Engineer: The target is the flagellar protein FliT from a Candidatus Manganitrophaceae bacterium: MSELTIYKTICCLSEDLLLFAKTGAWDEMITTEEKRRALIEQVKMLSENGRLTEKESGQKVDLIQRILSADTETKTWVEQRMILLQNGFKTERRLLKTYGSHALS

The starting design is an antibody Fv: VH: EVQLVESGGGVVQPGGSLRLSCVASGFDFEMSYMNWVRQAPGKGLEWVAFVRPGSSIKYYAESVRGRFTISRDDSKNTVFLQMDSLRPEDTAIYYCAKLDFPYHGGRLHIGLDHWGQGTLVTVSS VL: QSALTQPASVSGSPGQSITISCTGTSSDIGRYNAVSWYRQHPGEAPKAIIFDVSYRPSGISNRFSGSKFGNTASLTISGLQAEDEADYYCAALGPKTNWLFGGGTKVTVL

Backbone model:
């Protein structure tokens, strides 16, 4: 996959995570974050070897901004959920650990 | 700029099949989240199906699960709805709708921002 | 049989404000889900007017406003105009990434 294609995929997974956070689909979030993490590792390795045109570099920047915006909003929803869960719901605590260490920024 | 054009509606007998198409333009279709929403004559809106980018994840309303299949062809900027085992209660205008994530006020928002004009499906004996 | 409850009709005179309610449950409107509102003029496709309870997409008049309290969302139309006569639908994302729609409210401008 090209560097841009990987960033597009990461962006879609990041928007999936926001959709799942807003709908309470926490198990789907765990699976989705695992996929996204693997692609983040892959794209870090590729970005040292490739050159992007000026247009492609602009597309990459736009995708990264979308990824970061989705992550910021997803953290907000996860944090709100964790306030609710501190009174007894064990299953969703795994998501707080996941989002505490894996944001792209 | 965003355009969604549905086609493939028509009249069919109960138990029959139809395939709807929605051709899209004005956005990066391969990164889009596409929906079908229907409206029976004189009735309200009912969500039918959803497909995320990459076509591997699809969701269906319970009323159509097992009978309808949503799919996409990113090379043609088209989302499809294959409707099998059609029933009279499936009679409706079928809309294609795009889910959007606009950014405003430090937050991403979610909604069905763009809709096509619809295609009519009539299931009658 | 809609998942969200709206009044069947609401009416007002030009220049007045009206409010349309949309009542769901603690598992949709009351918990995790974005609420959106759609306007539909006769013979036309729906058009989005409110996302995420209160956000207006580009091109939507500030006469439209939204709010939520508990399991009930509200759409308010201030400065009512003849063009506001239409059907209005609320929607919320459900727990399986499904959209739940209200039954619709016919707004009549007197």
């Amino acid at each position: 996959m090209s560097e841009l294609t990987i960033y597009k995929t990461i962006c879609c997974l990041s928007e999936d995570l926001l959709l799942f956070a807003k709908t309470g689909a926490w198990d789907e979030m765990i699976t989705t974050e695992e996929k996204r993490r693997a692609l983040i590792e892959q794209v870090k390795m590729l970005s040292e070897n490739g050159r992007l045109t000026e247009k492609e570099s602009g597309q990459k920047v736009d995708l990264i901004q979308r990824i970061l915006s989705a992550d910021t909003e997803t953290k907000t929803w996860v944090e709100q959920r964790m306030i609710l869960l501190q009174n007894g719901f064990k299953t969703e605590r795994r998501l707080l650990k996941t989002y505490g260490s894996h944001a792209l920024s | 700029e965003v355009q969604l054009v549905e086609s493939g509606g028509g009249v069919v007998q109960p138990g029959g099949s139809l395939r709807l198409s929605c051709v899209a333009s004005g956005f990066d279709f391969e990164m889009s989240y596409m929906n079908w929403v229907r409206q029976a004559p004189g009735k309200g809106l009912e969500w039918v199906a959803f497909v995320r980018p990459g076509s591997s994840i699809k969701y269906y309303a319970e009323s159509v699960r097992g009978r309808f299949t949503i799919s996409r062809d990113d090379s043609k900027n088209t989302v499809f709805l294959q409707m099998d085992s059609l029933r009279p209660e499936d009679t409706a205008i079928y809309y294609c709708a795009k889910l959007d994530f606009p950014y405003h006020g430090g937050r991403l928002h979610i909604g069905l921002d763009h809709w096509g004009q619809g295609t009519l499906v009539t299931v009658s004996s | 049989q809609s998942a969200l409850t709206q009044p069947a009709s609401v009416s007002g005179s030009p220049g007045q404000s009206i409010t349309i309610s949309c009542t769901g449950t603690s598992s949709d409107i009351g918990r995790y889900n974005a609420v959106s509102w759609y306007r539909q003029h006769p013979g036309e496709a729906p058009k989005a007017i409110i996302f995420d309870v209160s956000y207006r997409p580009s091109g939507i008049s500030n006469r439209f406003s939204g709010s939520k309290f508990g399991n009930t969302a509200s759409l308010t139309i201030s400065g009512l105009q003849a063009e506001d006569e239409a059907d209005y639908y609320c929607a919320a994302l459900g727990p399986k990434t499904n959209w739940l729609f209200g039954g619709g409210t016919k707004v009549t401008v007197l």

How does it sit?

Analyst: It lies across a mostly helical surface. These structures and binding changes all come from computation, not experiment, and numbering runs sequentially along each chain.

Heavy Asp28 and Glu30 form salt bridges with target Lys8, while heavy Tyr33 and Arg52 engage target Asp16. The third heavy loop reaches from target Glu15, Leu18 and Leu19 over to Ser69 and Glu73. The light chain meets target Leu19, Lys22 and Thr23.

Engineer: The first step is in the heavy chain: methionine in place of Tyr33, tyrosine in place of Phe50 and leucine in place of Ile110. What happens?

Analyst: That is predicted to diminish binding sharply, and no reliable pose emerges. In the baseline, Tyr33 hydrogen-bonds to target Asp16 and the Cys12 backbone, Phe50 grazes target Leu19, and Ile110 rests on target Leu18, Leu19 and Lys22. Methionine lacks tyrosine's hydroxyl, a plausible cost, but the three effects can't be separated.

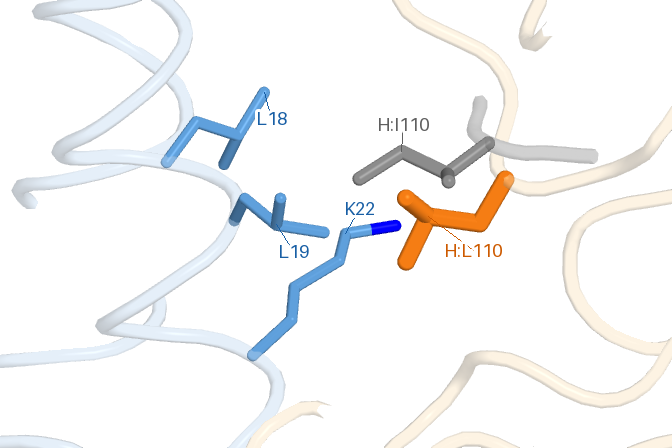
Leucine (orange) in place of heavy Ile110 (gray), laid onto the baseline pose beside target Leu18, Leu19 and Lys22 (blue). Throughout, dashed lines are the polar contacts of just the one model drawn; the text counts only contacts that most of the models share.

Engineer: What about lysine in place of heavy Ile110, with leucine in place of both light Arg31 and light Gly94?

Analyst: The calculation strongly disfavors it, again without a trustworthy pose. Light Arg31 starts near the like-charged target Arg81, and light Gly94 skims target Thr23. Putting a positive charge against the target's leucines and Lys22 may be the trouble, though that substitution isn't isolated.

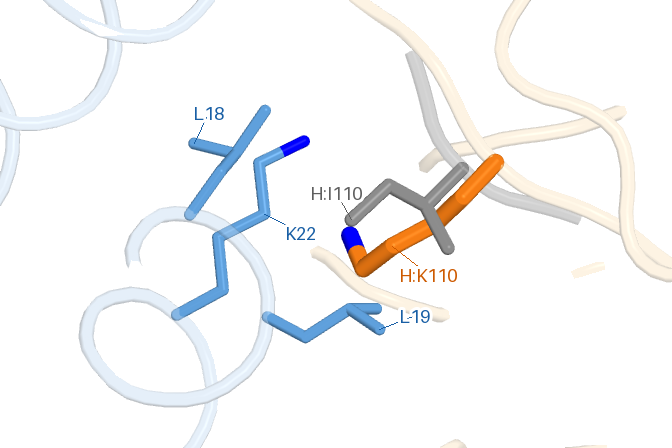
Lysine in place of heavy Ile110, with target Leu18, Leu19 and Lys22.

Engineer: And arginine in place of heavy Phe101?

Analyst: It is predicted to bind far worse. Phe101 lies against target Glu15, so arginine might seem a natural partner, yet the variant has no dependable pose. I infer that the ring's packing matters more here than an opposite charge.

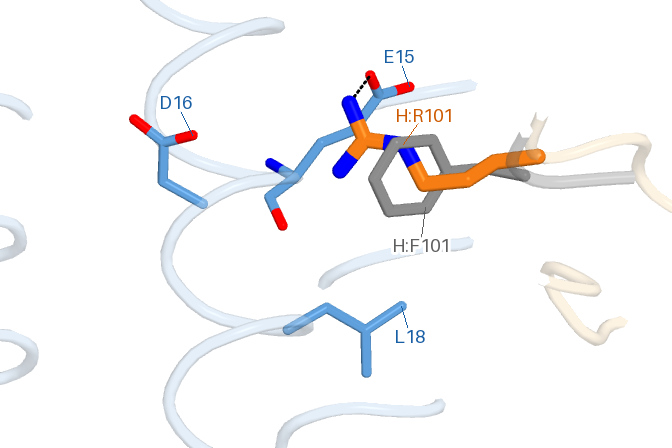
Arginine in place of heavy Phe101, with target Glu15, Asp16 and Leu18.

Engineer: How about tyrosine in place of heavy Gly106, valine in place of heavy Leu108 and glutamate in place of light Tyr32?

Analyst: Together they are predicted to boost binding greatly, and this becomes the baseline. Tyr106 brushes target Ser69 and Glu73, where glycine makes no steady contact. Val108 keeps target Leu18 and Ser69 but lets go of Ala70. Light Glu32 meets target Trp77 instead of Lys22 and Thr23. Heavy Tyr103 also gains a hydrogen bond to target Glu15 and packing on Arg66. The loop may be seating better, but no single substitution can claim the credit.

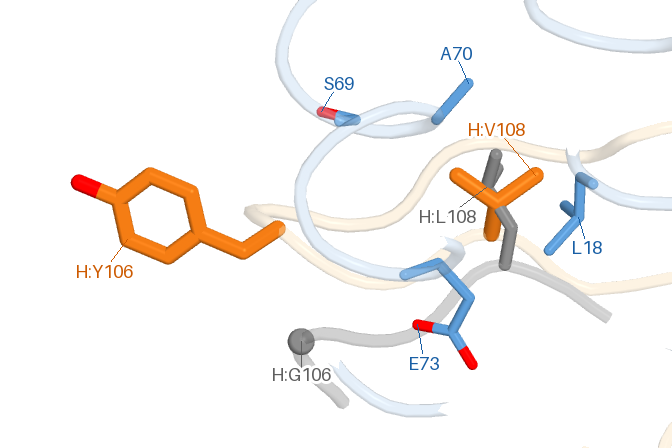
Valine in place of heavy Leu108 and tyrosine in place of heavy Gly106, with target Leu18, Ser69, Ala70 and Glu73.

Engineer: What does isoleucine in place of light Ala34 do?

Analyst: The calculation favors it, so it is carried forward. Alanine hardly reaches target Lys22, whereas isoleucine packs against it, probably along lysine's hydrocarbon stretch. Heavy Val108 also picks up target Glu73, although light Arg31 leaves target Thr23.

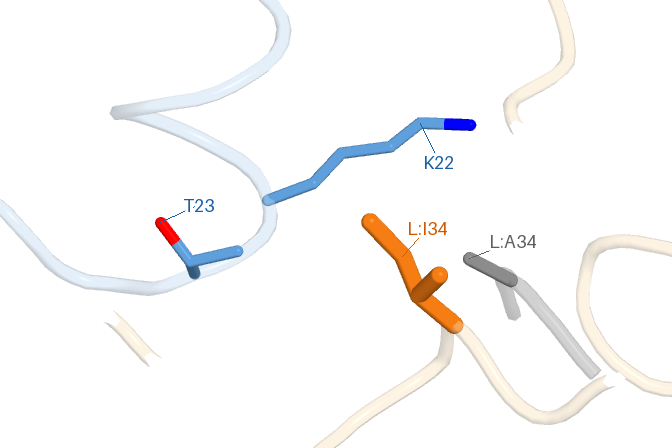
Isoleucine in place of light Ala34, with target Lys22 and Thr23.

Engineer: And valine in place of heavy Pro53?

Analyst: Predicted binding is greatly diminished. Either residue sits on target Cys12, but heavy Tyr33 loses its packing against target Glu15. Proline's rigid backbone may help shape this loop, since the contacts alone hardly explain so large a drop.

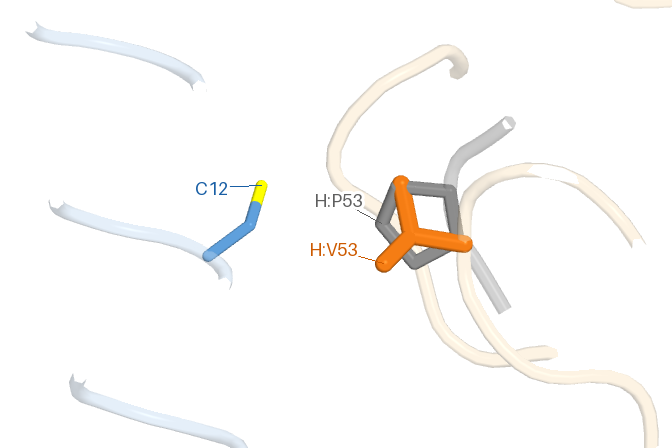
Valine in place of heavy Pro53, with target Cys12.

Engineer: Suppose the heavy chain takes lysine in place of Arg107 and arginine in place of His109?

Analyst: That pair is predicted to bind worse. Arg107 forms a salt bridge with target Glu73, which lysine only grazes. Position 109 has no steady target contact either way. The lost bridge is a suspect, but this step can't establish the cause.

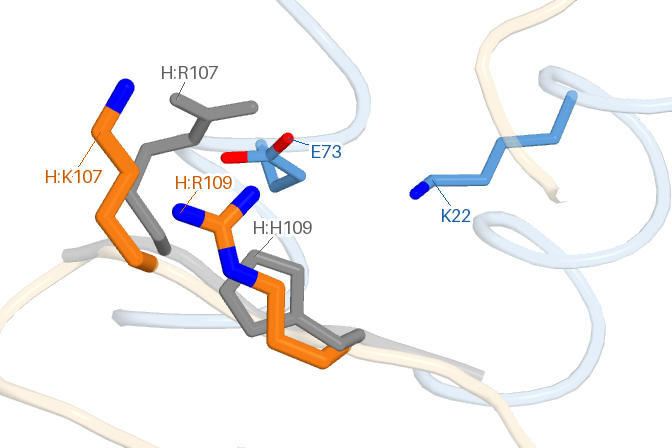
Lysine in place of heavy Arg107 and arginine in place of heavy His109, with target Lys22 and Glu73.

Engineer: What of phenylalanine in place of heavy Ile110, plus arginine in place of light Thr97?

Analyst: The pair is heavily disfavored by the calculation. Phe110 keeps target Leu18, Leu19 and Lys22, and Arg97 reaches target Phe20, where threonine just skims Leu19. However, heavy Val108 loses packing on target Ser69 and Glu73, and heavy Tyr33 on Glu15. The added bulk may displace neighboring contacts.

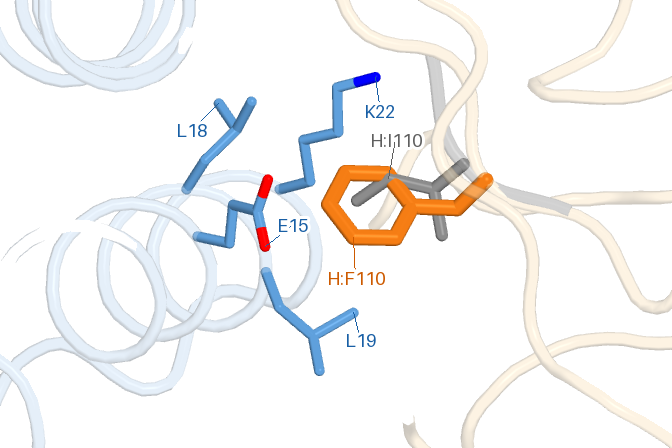
Phenylalanine in place of heavy Ile110, with target Glu15, Leu18, Leu19 and Lys22.

Engineer: And phenylalanine in place of heavy Ile110 with tyrosine in place of heavy Gly54?

Analyst: This too is predicted to bind much worse. Tyr54 adds contact with target Cys12, and Phe110 keeps the same partners. Yet heavy Tyr33, Leu99 and Val108 lose their packing on target Glu15, Leu19 and Glu73, respectively.

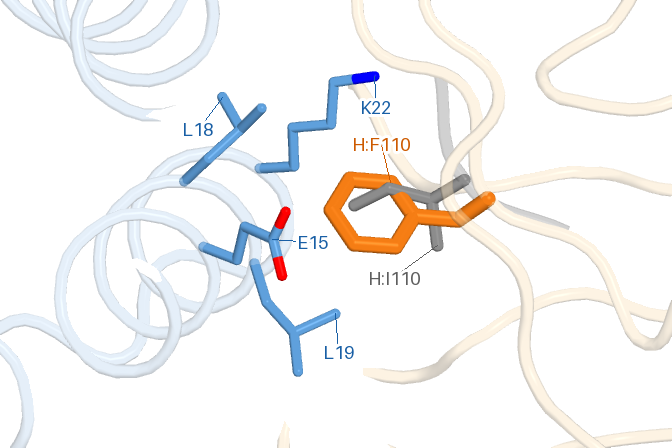
Phenylalanine in place of heavy Ile110, near target Glu15, Leu18, Leu19 and Lys22.

Engineer: What about phenylalanine in place of heavy Ile110 alone?

Analyst: By itself it is predicted to diminish binding severely. Its partners are unchanged and heavy Tyr106 settles onto target Ser69, but heavy Leu99 comes off target Leu19 and heavy Val108 off Glu73. The ring seems to fit this spot poorly, which could account for both preceding steps.

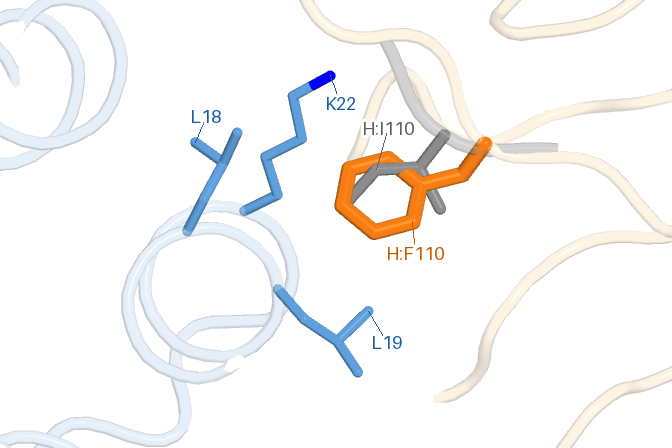
Phenylalanine in place of heavy Ile110, beside target Leu18, Leu19 and Lys22.

Engineer: Now take tyrosine in place of heavy Gly54, with phenylalanine in place of both heavy Ile110 and heavy Leu112.

Analyst: The calculation strongly disfavors the trio. Tyr54 spreads over target Lys8, Thr9 and Cys12, while position 112 still has no steady contact. Heavy Tyr33 loses its hydrogen bond to the target's Cys12 backbone, heavy Leu99 leaves target Leu19, and light Asp52 nears the like-charged target Glu73. The additions evidently don't make up for Phe110.

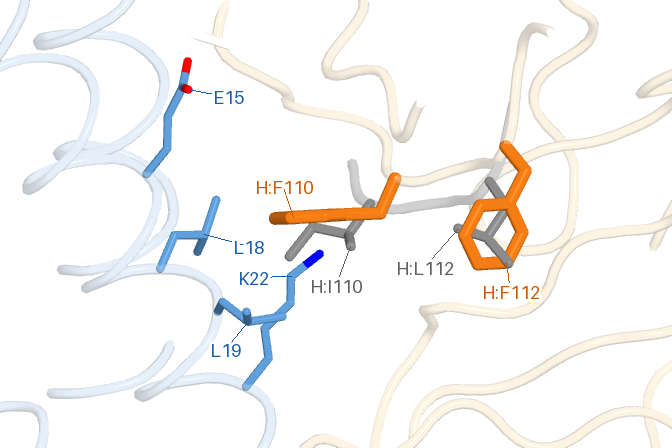
Phenylalanine in place of heavy Ile110 and Leu112, with target Glu15, Leu18, Leu19 and Lys22.

Engineer: How does lysine in place of heavy Arg107 fare alone?

Analyst: Predicted binding is essentially unchanged, and the baseline keeps arginine. The salt bridge to target Glu73 again fades to a glancing contact, so it appears dispensable. That points to Arg109, or the combination, as the cause of the earlier drop.

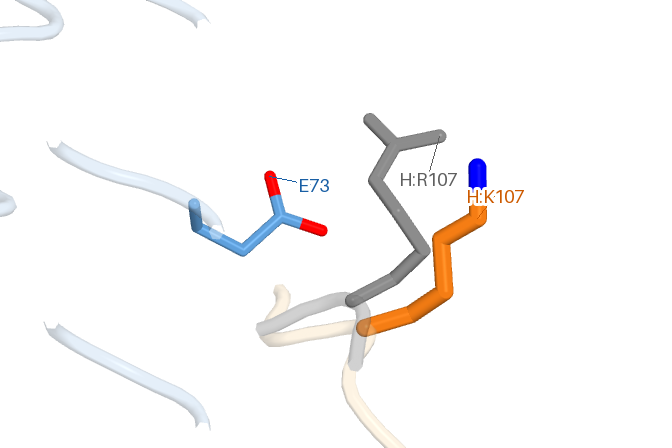
Lysine in place of heavy Arg107, with target Glu73.

Engineer: What about arginine in place of heavy Tyr103, with leucine in place of light Asn33?

Analyst: They are predicted to boost binding, and both join the baseline. Arg103 trades tyrosine's hydrogen bond to target Glu15 for a salt bridge with Asp62, while still lying along Arg66 and Ser69. Light Leu33 gives up a faint touch on target Trp77, which light Ile34 now packs against. The bridge is a plausible contributor, but neither substitution is tested alone.

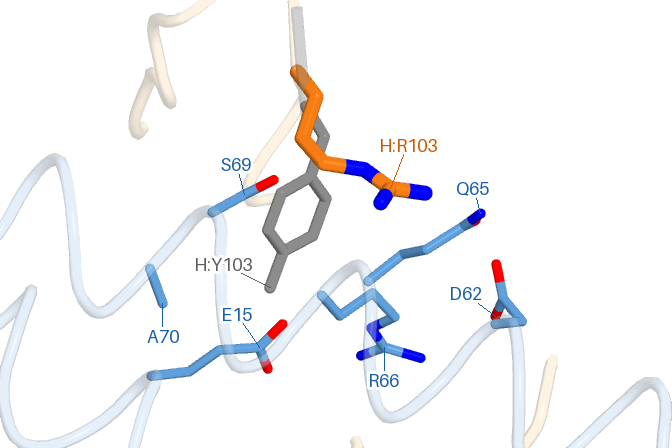
Arginine in place of heavy Tyr103, with target Glu15, Asp62, Arg66 and Ser69.

Engineer: And aspartate in place of heavy Ile57, with lysine in place of heavy Arg107?

Analyst: This version is predicted to bind worse. Asp57 loses isoleucine's slight contact with target Phe20, and Lys107 loses the bridge to target Glu73. Heavy Val108 also drops a backbone hydrogen bond to Glu73, and heavy Arg103 nears the positive target Arg66. Since lysine alone is neutral on the previous baseline, aspartate is the likelier cause.

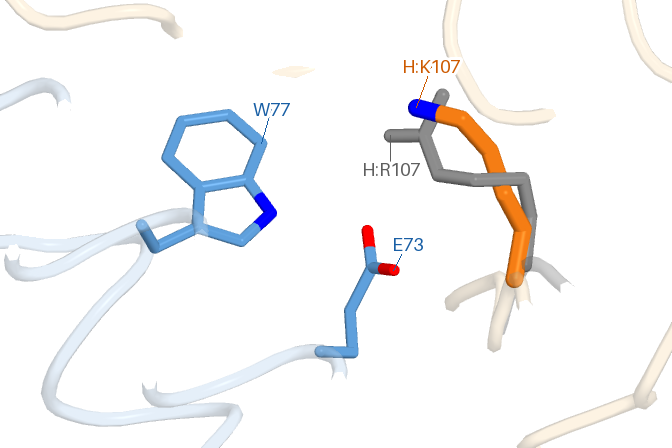
Lysine in place of heavy Arg107, with target Glu73 and Trp77.

Engineer: What does valine in place of heavy Met31 do?

Analyst: The calculation disfavors it. Methionine spans target Lys8, Cys11, Cys12 and Leu63, whereas valine keeps only Lys8 and Cys12. It is probably too short to reach across both helices.

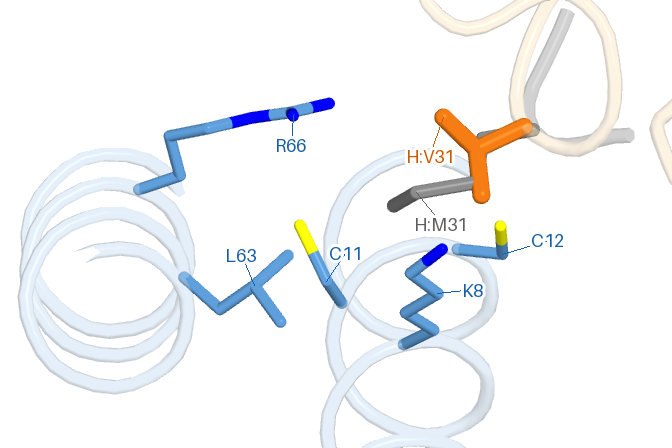
Valine in place of heavy Met31, with target Lys8, Cys11, Cys12 and Leu63.

Engineer: How about phenylalanine in place of heavy Leu99, arginine in place of heavy Tyr106 and tyrosine in place of light Thr97?

Analyst: The set is predicted to diminish binding greatly. Phe99 loses target Leu19, and position 106 shifts its faint contact from target Glu73 to Ser69. Light Tyr97 keeps Leu19 and adds a hydrogen bond to target Asp16. Farther off, heavy Asp28 loses its bridge to target Lys8, and heavy Met31 moves from target Cys12 to Arg66. This suggests a shifted pose, with no one substitution clearly responsible.

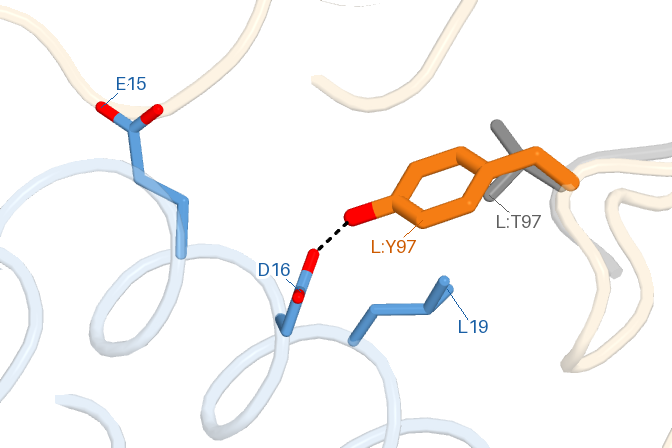
Tyrosine in place of light Thr97, with the baseline laid onto the new pose beside target Glu15, Asp16 and Leu19.

Engineer: Which design comes out best?

Analyst: The one carrying heavy Arg103, Tyr106 and Val108 with light Glu32, Leu33 and Ile34. It is predicted to bind far better than the start, with a confidently modelled interface: VH: EVQLVESGGGVVQPGGSLRLSCVASGFDFEMSYMNWVRQAPGKGLEWVAFVRPGSSIKYYAESVRGRFTISRDDSKNTVFLQMDSLRPEDTAIYYCAKLDFPRHGYRVHIGLDHWGQGTLVTVSS VL: QSALTQPASVSGSPGQSITISCTGTSSDIGRELIVSWYRQHPGEAPKAIIFDVSYRPSGISNRFSGSKFGNTASLTISGLQAEDEADYYCAALGPKTNWLFGGGTKVTVL

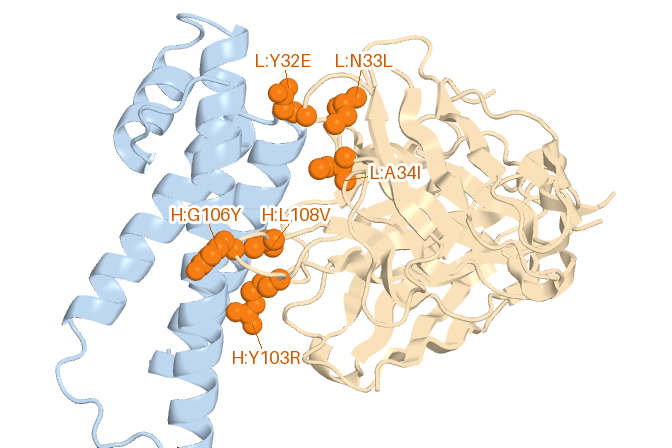
The final complex, with the target pale blue, the binder pale orange and the substituted side chains as orange spheres.

Engineer: So what does this target want from a binder?

Analyst: The predictions favor well-fitted packing. That means isoleucine at heavy 110 against target Leu18, Leu19 and Lys22, a long methionine at heavy 31 reaching target Leu63, phenylalanine at heavy 101, proline at heavy 53, and isoleucine at light 34 near target Lys22 and Trp77. Compact valine at heavy 108 and arginine at heavy 103, facing target Asp62, are favored as parts of combinations.

The best design also retains acidic heavy Asp28 and Glu30 at target Lys8, heavy Tyr33 and Arg52 at target Asp16, light Asp52 at target Lys22, and heavy Leu99 on target Leu19, though none is tested singly. Heavy 107 tolerates lysine as well as arginine.

The calculations argue against phenylalanine at heavy 110, arginine at heavy 101, and valine at heavy 31 or 53. More generally, they discourage adding bulk for a new contact when it dislodges existing ones.